Scientist: The target is phosphoribosyl-ATP pyrophosphohydrolase from Bacillales: MNLTELTEQIEQWAKERNLDTADPNKQMLKLGEEFGELCQGMAKDNMDQVIDSIGDMFVVMTILSRQLGINIECCVLDAYNEIKDRKGKMVNGVFVKESDLA

The starting design is a 75-residue minibinder: DVNIQGLRQAQLDFNKKLYAYAKSAGDKPEVLAVIKDYVDALEENPNISREKFIELVDDFLDDFKEASKGYNTAK

The two are predicted to dock like this:
């Protein structure tokens, strides 16, 4: 199953539970909880928890996007279009685009 | 090696903003208190050990799950 098909399944799963029309403010808080789980997984060096947390954050973001009337694939495309031709280098562990270099 | 102080700082910075967001959105007092208690616990531990950080996150996750009981949210 590819990512498009998984996204569609997640959205259908949410629709069956009335999550697609639920309060996005609550879903925002759930995203915060999942970030806590990811940070804890990293602190534990627990790769199963890290993998699960990354997947859960994607599920949460997919449903939040639907609650806001946004298509998650469009969000990802926009983000990729912003970076696909970006040039730059790593400075102190952070990618710094060429226009921001001194 | 995992940068525990960096994870602590990321959680602190994020949850300070999450608290302000939840408060402005009119979230219930029990949820606000859980986030604030977590923020306060992280602030009180500026040189946190790995084990203490894991413990504080565990407490937060447990308390948040209970306080948000009944919210219609994914996961």
């Amino acid at each position: 199953m590819n990512l498009t098909e998984l996204t569609e399944q997640i959205e259908q799963w949410a629709k069956e539970r009335n999550l697609d029309t639920a309060d996005p403010n609550k879903q925002m808080l759930k995203l915060g909880e999942e970030f806590g789980e990811l940070c804890q997984g990293m602190a534990k060096d627990n790769m199963d928890q890290v993998i699960d947390s990354i997947g859960d954050m994607f599920v949460v973001m997919t449903i939040l996007s639907r609650q806001l009337g946004i298509n998650i694939e469009c969000c990802v495309l926009d983000a990729y279009n912003e970076i696909k031709d970006r040039k730059g280098k790593m400075v102190n562990g952070v990618f710094v685009k060429e226009s921001d270099l001194a | 090696d995992v940068n525990i102080q960096g994870l602590r700082q990321a959680q602190l910075d994020f949850n300070k903003k999450l608290y302000a967001y939840a408060k402005s959105a009119g979230d219930k007092p029990e949820v606000l208190a859980v986030i604030k208690d977590y923020v306060d616990a992280l602030e009180e531990n500026p040189n946190i050990s790995r084990e203490k950080f894991i413990e504080l996150v565990d407490d937060f996750l447990d308390d948040f799950k209970e306080a948000s009981k009944g919210y219609n949210t994914a996961k």

What is the site like?

Colleague: It is mostly helical. Binder helices 1 and 3 cover a stretch of the target from Asn25 to Lys44, where nonpolar Leu29, Phe35, Cys39, Met42 and Ala43 lie alongside acidic Glu33 and Glu37. The binder's tail loop reaches target Asp56 and Ile63. All the structures are computed, and every outcome is a prediction from scoring a modelled interface, with nothing measured.

Scientist: What happens with aspartate in place of Arg50, in binder helix 3?

Colleague: Predicted binding is essentially unchanged. Arginine hydrogen-bonds to the backbone of target Ala43 and Lys44, whereas aspartate makes no lasting contact. New salt bridges, from binder Asp27 to target Lys26 and binder Asp58 to target Lys44, may compensate. The start remains the working design, which changes only when a mutant outranks it.

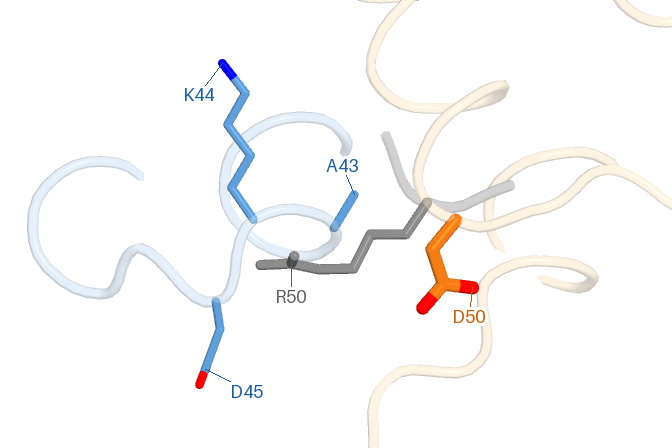
Aspartate in place of Arg50, with the old side chain gray, the new one orange and target Ala43, Lys44 and Asp45 blue. Throughout, dashed lines are the polar contacts of just the one model drawn; the description keeps to bonds found in a majority of the models.

Scientist: And isoleucine in place of Phe53 in helix 3, with aspartate in place of Thr73 in the tail?

Colleague: That mutant ranks about level, so neither mutation is kept. Isoleucine gives up the ring's contact with target Cys39 and only grazes Ala43. Aspartate exchanges packing against target Lys26, Gln27 and Lys30 for a salt bridge to Lys30. Charge pairing may offset the lost packing.

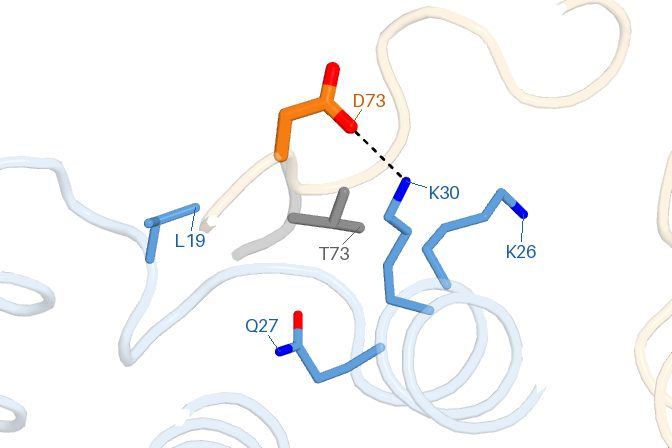
Aspartate in place of Thr73, near target Lys26, Gln27 and Lys30.

Scientist: What about isoleucine in place of Ala10, in helix 1?

Colleague: It is a poorer predicted binder. Isoleucine rests against target Phe35, which alanine only brushes, while binder Val57 loses target Gly36. The contacts offer no clear explanation.

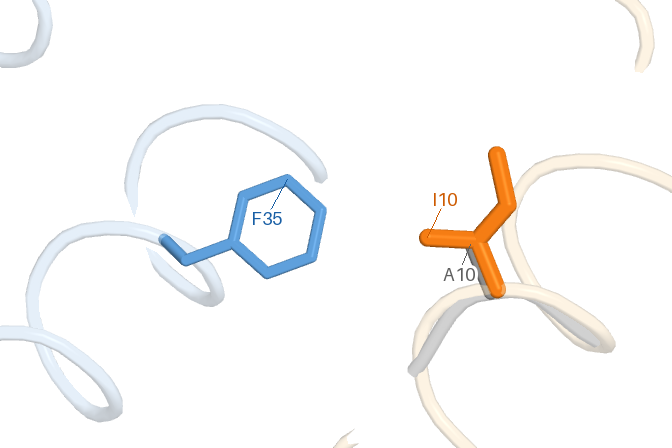
Isoleucine in place of Ala10, beside target Phe35.

Scientist: Suppose we put leucine in place of Ala22, in helix 1, and proline in place of Thr73.

Colleague: The ranking hardly moves. Leucine keeps alanine's contact with target Leu29 and adds Asn25, but proline retains little of threonine's packing, just a touch on target Lys30. Gains and losses may cancel, and the start stays.

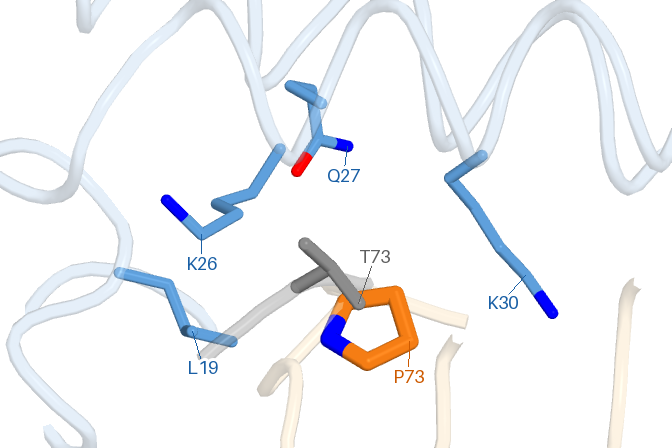
Proline in place of Thr73, with target Lys26, Gln27 and Lys30.

Scientist: How about leucine in place of both Phe53 and the tail's Ala74?

Colleague: Predicted binding is about the same, so neither is adopted. Binder Leu53 only skims target Cys39 and Ala43, where phenylalanine sits snugly. Binder Leu74 trades alanine's contacts with target Gln27 and Ile63 for packing against Trp13, Lys30, Asp56, Val59 and Val60. Either mutation could be masking the other.

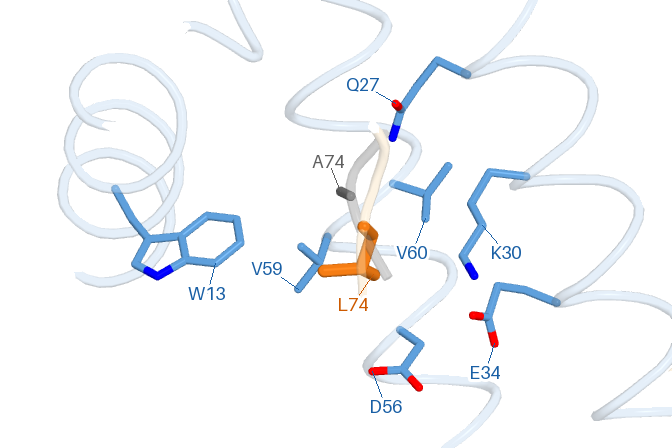
Leucine in place of Ala74, among target Trp13, Lys30, Asp56, Val59 and Val60.

Scientist: And tyrosine in place of Ala74, alone?

Colleague: This is a better predicted binder, and it becomes the working design. Alanine touches target Ile63 and makes a backbone hydrogen bond to Gln27. Tyrosine loses that bond but nestles against target Trp13, Asp56, Val59, Val60 and Ile63, and hydrogen-bonds to Asp56. An aromatic ring with a hydroxyl tip plausibly suits a nonpolar patch bordered by an acid.

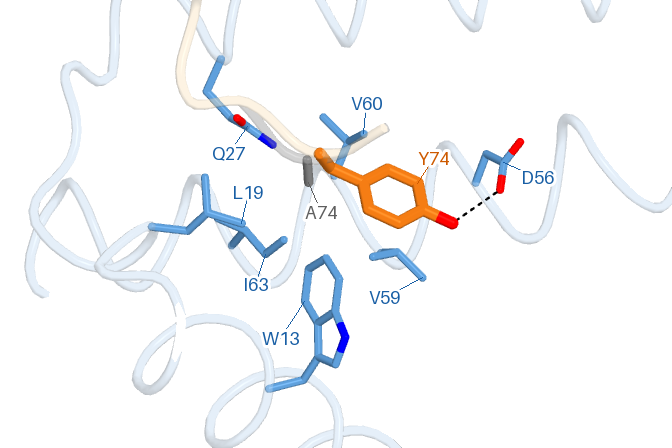
Tyrosine in place of Ala74, among target Trp13, Asp56, Val59, Val60 and Ile63.

Scientist: What does threonine in place of Ser68 do, in helix 3?

Colleague: It ranks higher and is carried forward with Tyr74. Serine has no persistent partner, and threonine only brushes target Glu33. Nearby, however, binder Lys65 now lies against target Glu33 and forms a salt bridge with Glu37, so the benefit may be indirect.

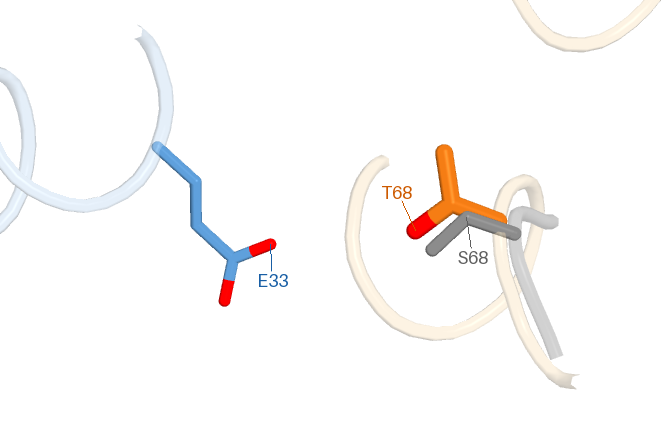
Threonine in place of Ser68, beside target Glu33.

Scientist: Take phenylalanine in place of Ala22, together with valine in place of Lys75 at the tail's end.

Colleague: Predicted binding is reduced. Phenylalanine leans on target Asn25 and Leu29, where alanine now scarcely reaches Leu29. Valine loses lysine's salt bridge to target Asp56, and the bridge from binder Asp27 to target Lys26 goes too. Those losses may matter, but neither mutation can be singled out.

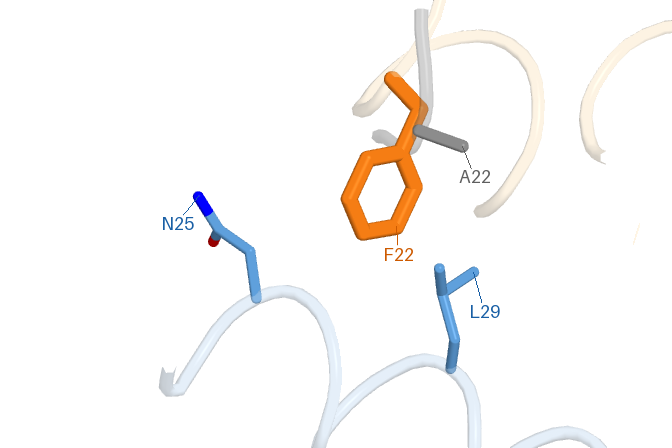
Phenylalanine in place of Ala22, beside target Asn25 and Leu29.

Scientist: What about arginine in place of both Leu7, in helix 1, and Lys65, in helix 3?

Colleague: The pair is inferior by the score. Leucine covers target Cys39, Met42 and Ala43, and its replacement keeps only Met42. Binder Arg65 pairs with both target Glu33 and Glu37, where lysine pairs only with Glu37. Putting a charge at the nonpolar patch may cost more than the added bridge repays.

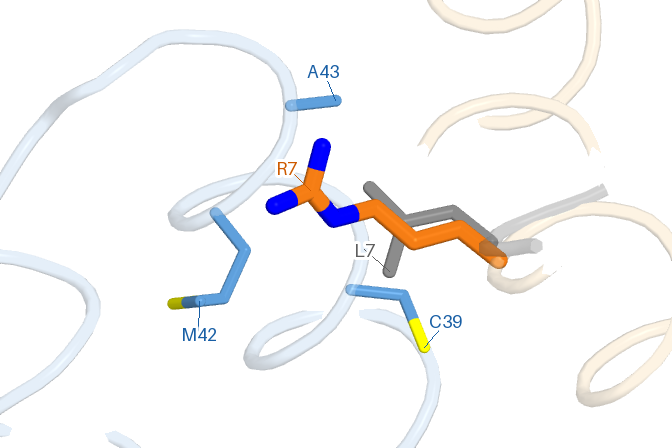
Arginine in place of Leu7, with target Cys39, Met42 and Ala43.

Scientist: And alanine in place of Tyr74, with Thr68 present?

Colleague: That is predicted to destabilize the complex, so tyrosine stays. The backbone bond to target Gln27 returns, but the packing around Trp13 and the hydrogen bond to Asp56 vanish. Tyrosine thus appears useful with either serine or threonine at binder position 68.

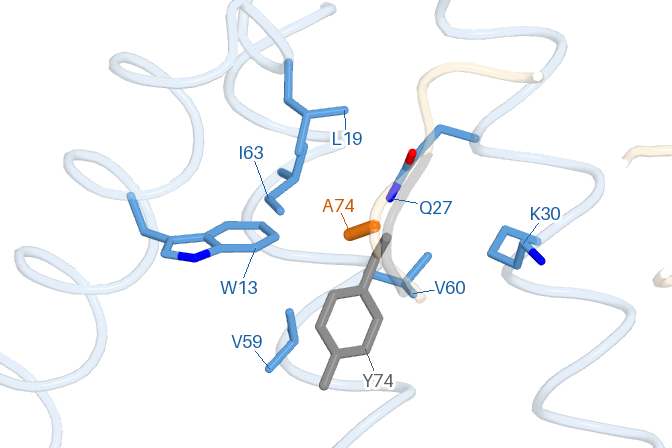
Alanine in place of Tyr74, with target Trp13, Gln27, Val59, Val60 and Ile63.

Scientist: How does glutamate in place of Lys75 fare?

Colleague: It is roughly equal by the score and is not kept. The salt bridge to target Asp56 disappears, leaving only a faint contact with Trp13. Since even a charge reversal is tolerated, that bridge seems dispensable, which also weakens it as an explanation for the mutant containing Val75.

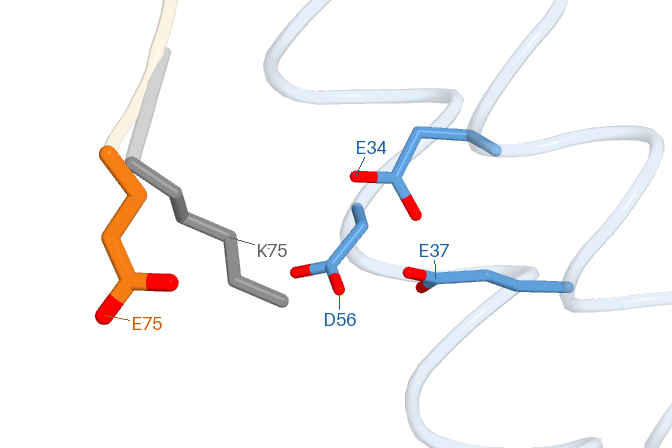
Glutamate in place of Lys75, with target Glu34, Glu37 and Asp56.

Scientist: What of histidine in place of both Phe53 and Tyr74?

Colleague: The mutant ranks lower. Binder His53 loses phenylalanine's hold on target Ala43. Binder His74 still meets target Trp13 and Val59, but no longer Val60, Ile63 or Asp56. The smaller, more polar ring probably covers these surfaces less well, though each position's share is unknown.

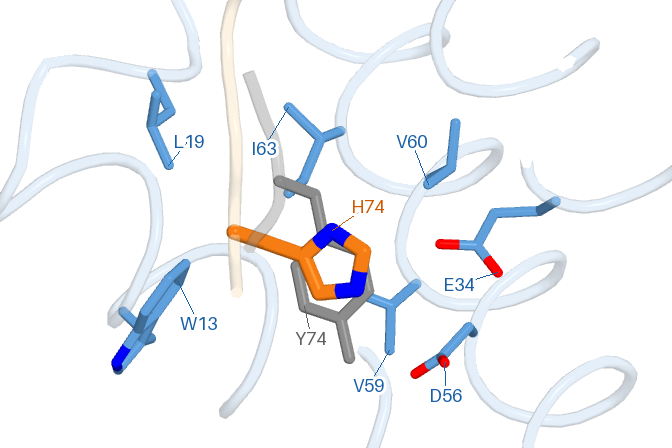
Histidine in place of Tyr74, with target Trp13, Asp56, Val59, Val60 and Ile63.

Scientist: In helix 1, what about glutamate in place of Phe14 and glutamine in place of Tyr21?

Colleague: Predicted binding is improved, and both join the working design. Glutamate keeps the contact with target Phe35 but loses Gly32. Glutamine keeps target Met28 but loses the packing and hydrogen bond at Asn25. Those thinner contacts don't explain the gain. The binder may settle differently, since its Ala10, Phe53 and Tyr71 gain packing against target Phe35, Cys39 and Leu29, respectively. The credit belongs to the pair.

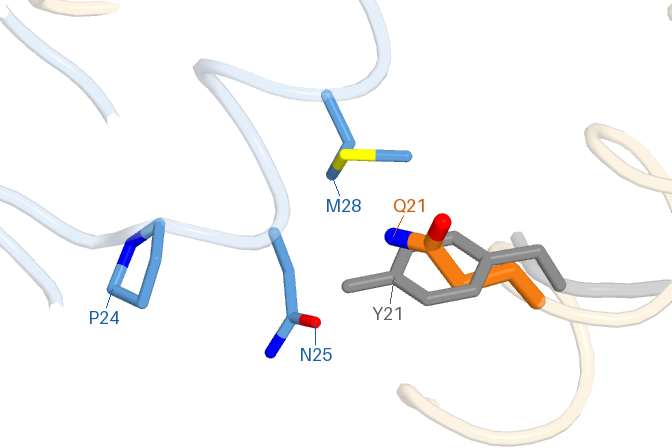
Glutamine in place of Tyr21, near target Pro24, Asn25 and Met28.

Scientist: And leucine in place of Phe64, in helix 3, with tyrosine in place of Thr73?

Colleague: Together they make a poorer predicted binder. Phenylalanine spans target Leu29 and Glu33, while leucine reaches only Glu33. Tyrosine meets the same target residues as threonine: Lys26, Gln27 and Lys30. Binder Asp58 also loses its hydrogen bond to target Gln40 and its salt bridge to Lys44, so helix 3 may sit less well.

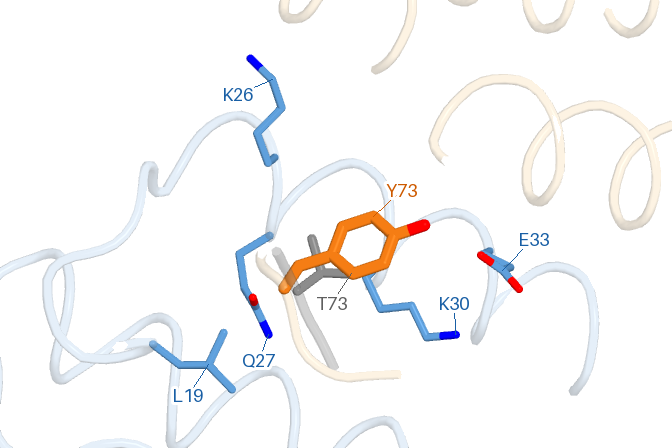
Tyrosine in place of Thr73, near target Lys26, Gln27 and Lys30.

Scientist: What comes of tyrosine in place of Ala25, in helix 1?

Colleague: Predicted binding holds about steady, and alanine stays. Both side chains rest on target Asn25, so the larger ring finds no new partner.

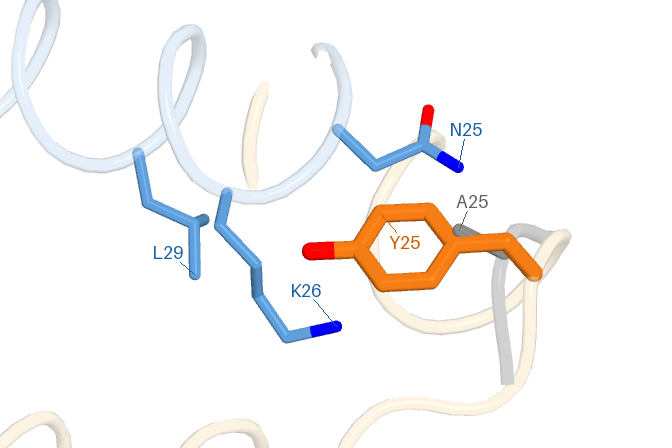
Tyrosine in place of Ala25, near target Asn25, Lys26 and Leu29.

Scientist: Consider alanine in place of Val57, in helix 3, with arginine in place of Lys75.

Colleague: By the score, that mutant is inferior. Alanine preserves the contact with target Gln40, and arginine the salt bridge to target Asp56, so the direct contacts don't account for it. Binder Asp58 again loses target Gln40 and Lys44, which may contribute.

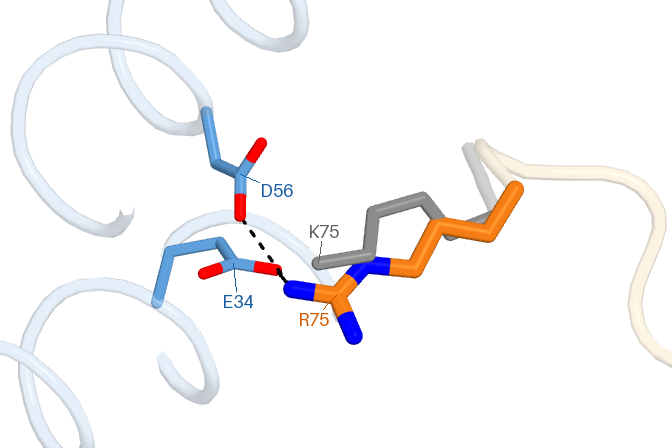
Arginine in place of Lys75, with target Glu34 and Asp56.

Scientist: How about leucine in place of Lys65?

Colleague: Predicted binding is reduced. Leucine still lies against target Glu33 but cannot make lysine's salt bridge to Glu37, and binder Asp58 loses its links here too. This acidic stretch appears to prefer a positive partner.

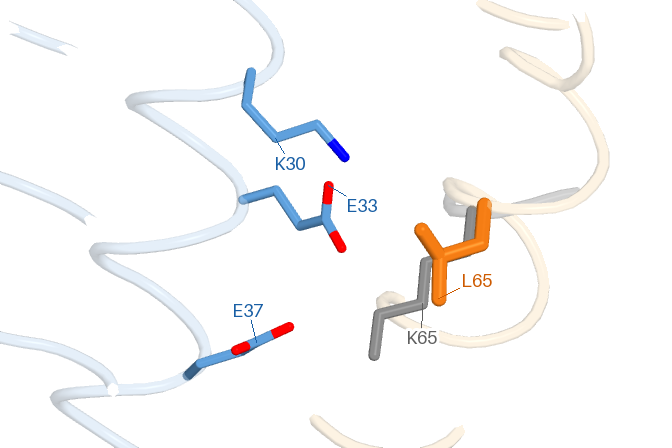
Leucine in place of Lys65, near target Lys30, Glu33 and Glu37.

Scientist: And tyrosine in place of Leu61, in helix 3?

Colleague: It ranks far lower. Leucine fits among target Glu33, Gly36, Glu37 and Gln40, while tyrosine retains only Glu33. Glycine has no side chain and can leave a shallow hollow on a helix, which here probably accepts leucine but not a long, rigid ring.

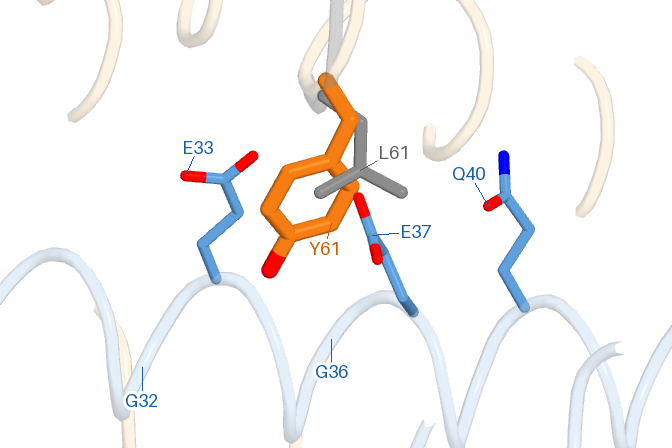
Tyrosine in place of Leu61, with target Glu33, Gly36, Glu37 and Gln40.

Scientist: Which design ranks highest overall?

Colleague: The one with glutamate in place of Phe14, glutamine in place of Tyr21, threonine in place of Ser68 and tyrosine in place of Ala74. It is a far better predicted binder than the start, and its interface is modelled with confidence. Its sequence is: DVNIQGLRQAQLDENKKLYAQAKSAGDKPEVLAVIKDYVDALEENPNISREKFIELVDDFLDDFKEATKGYNTYK

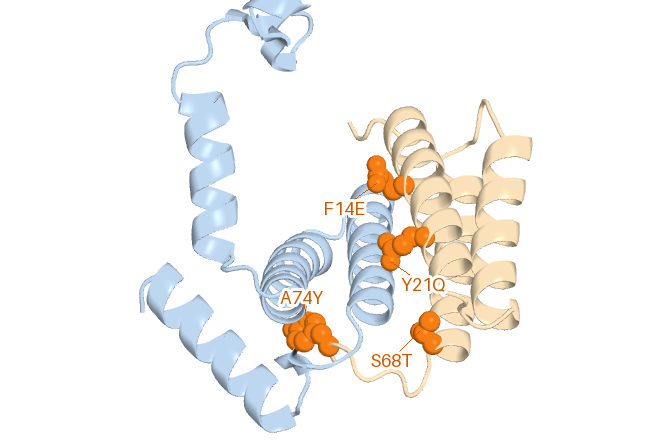
The final complex, with the target pale blue, the binder pale orange and the side chains that differ from the start as orange spheres.

Scientist: So what does this target want from a binder?

Colleague: The predictions most clearly favor tyrosine at binder position 74, covering the patch around target Trp13 and bonding to Asp56, and leucine at 61, over target Gly36. They also favor lysine at 65, facing target Glu33 and Glu37, with threonine nearby at 68.

Evidence from paired mutations is less certain. On the binder, it supports Glu14 with Gln21, nonpolar Leu7 and Phe64, and keeping Asp58 within reach of target Gln40 and Lys44. Binder positions 25, 50 and 75 each tolerate a very different side chain.

The predictions argue against tyrosine at 61 above all, and also against alanine at 74, leucine at 65 and isoleucine at 10. Extra bulk seems to pay only where the target has the room and the chemistry to receive it.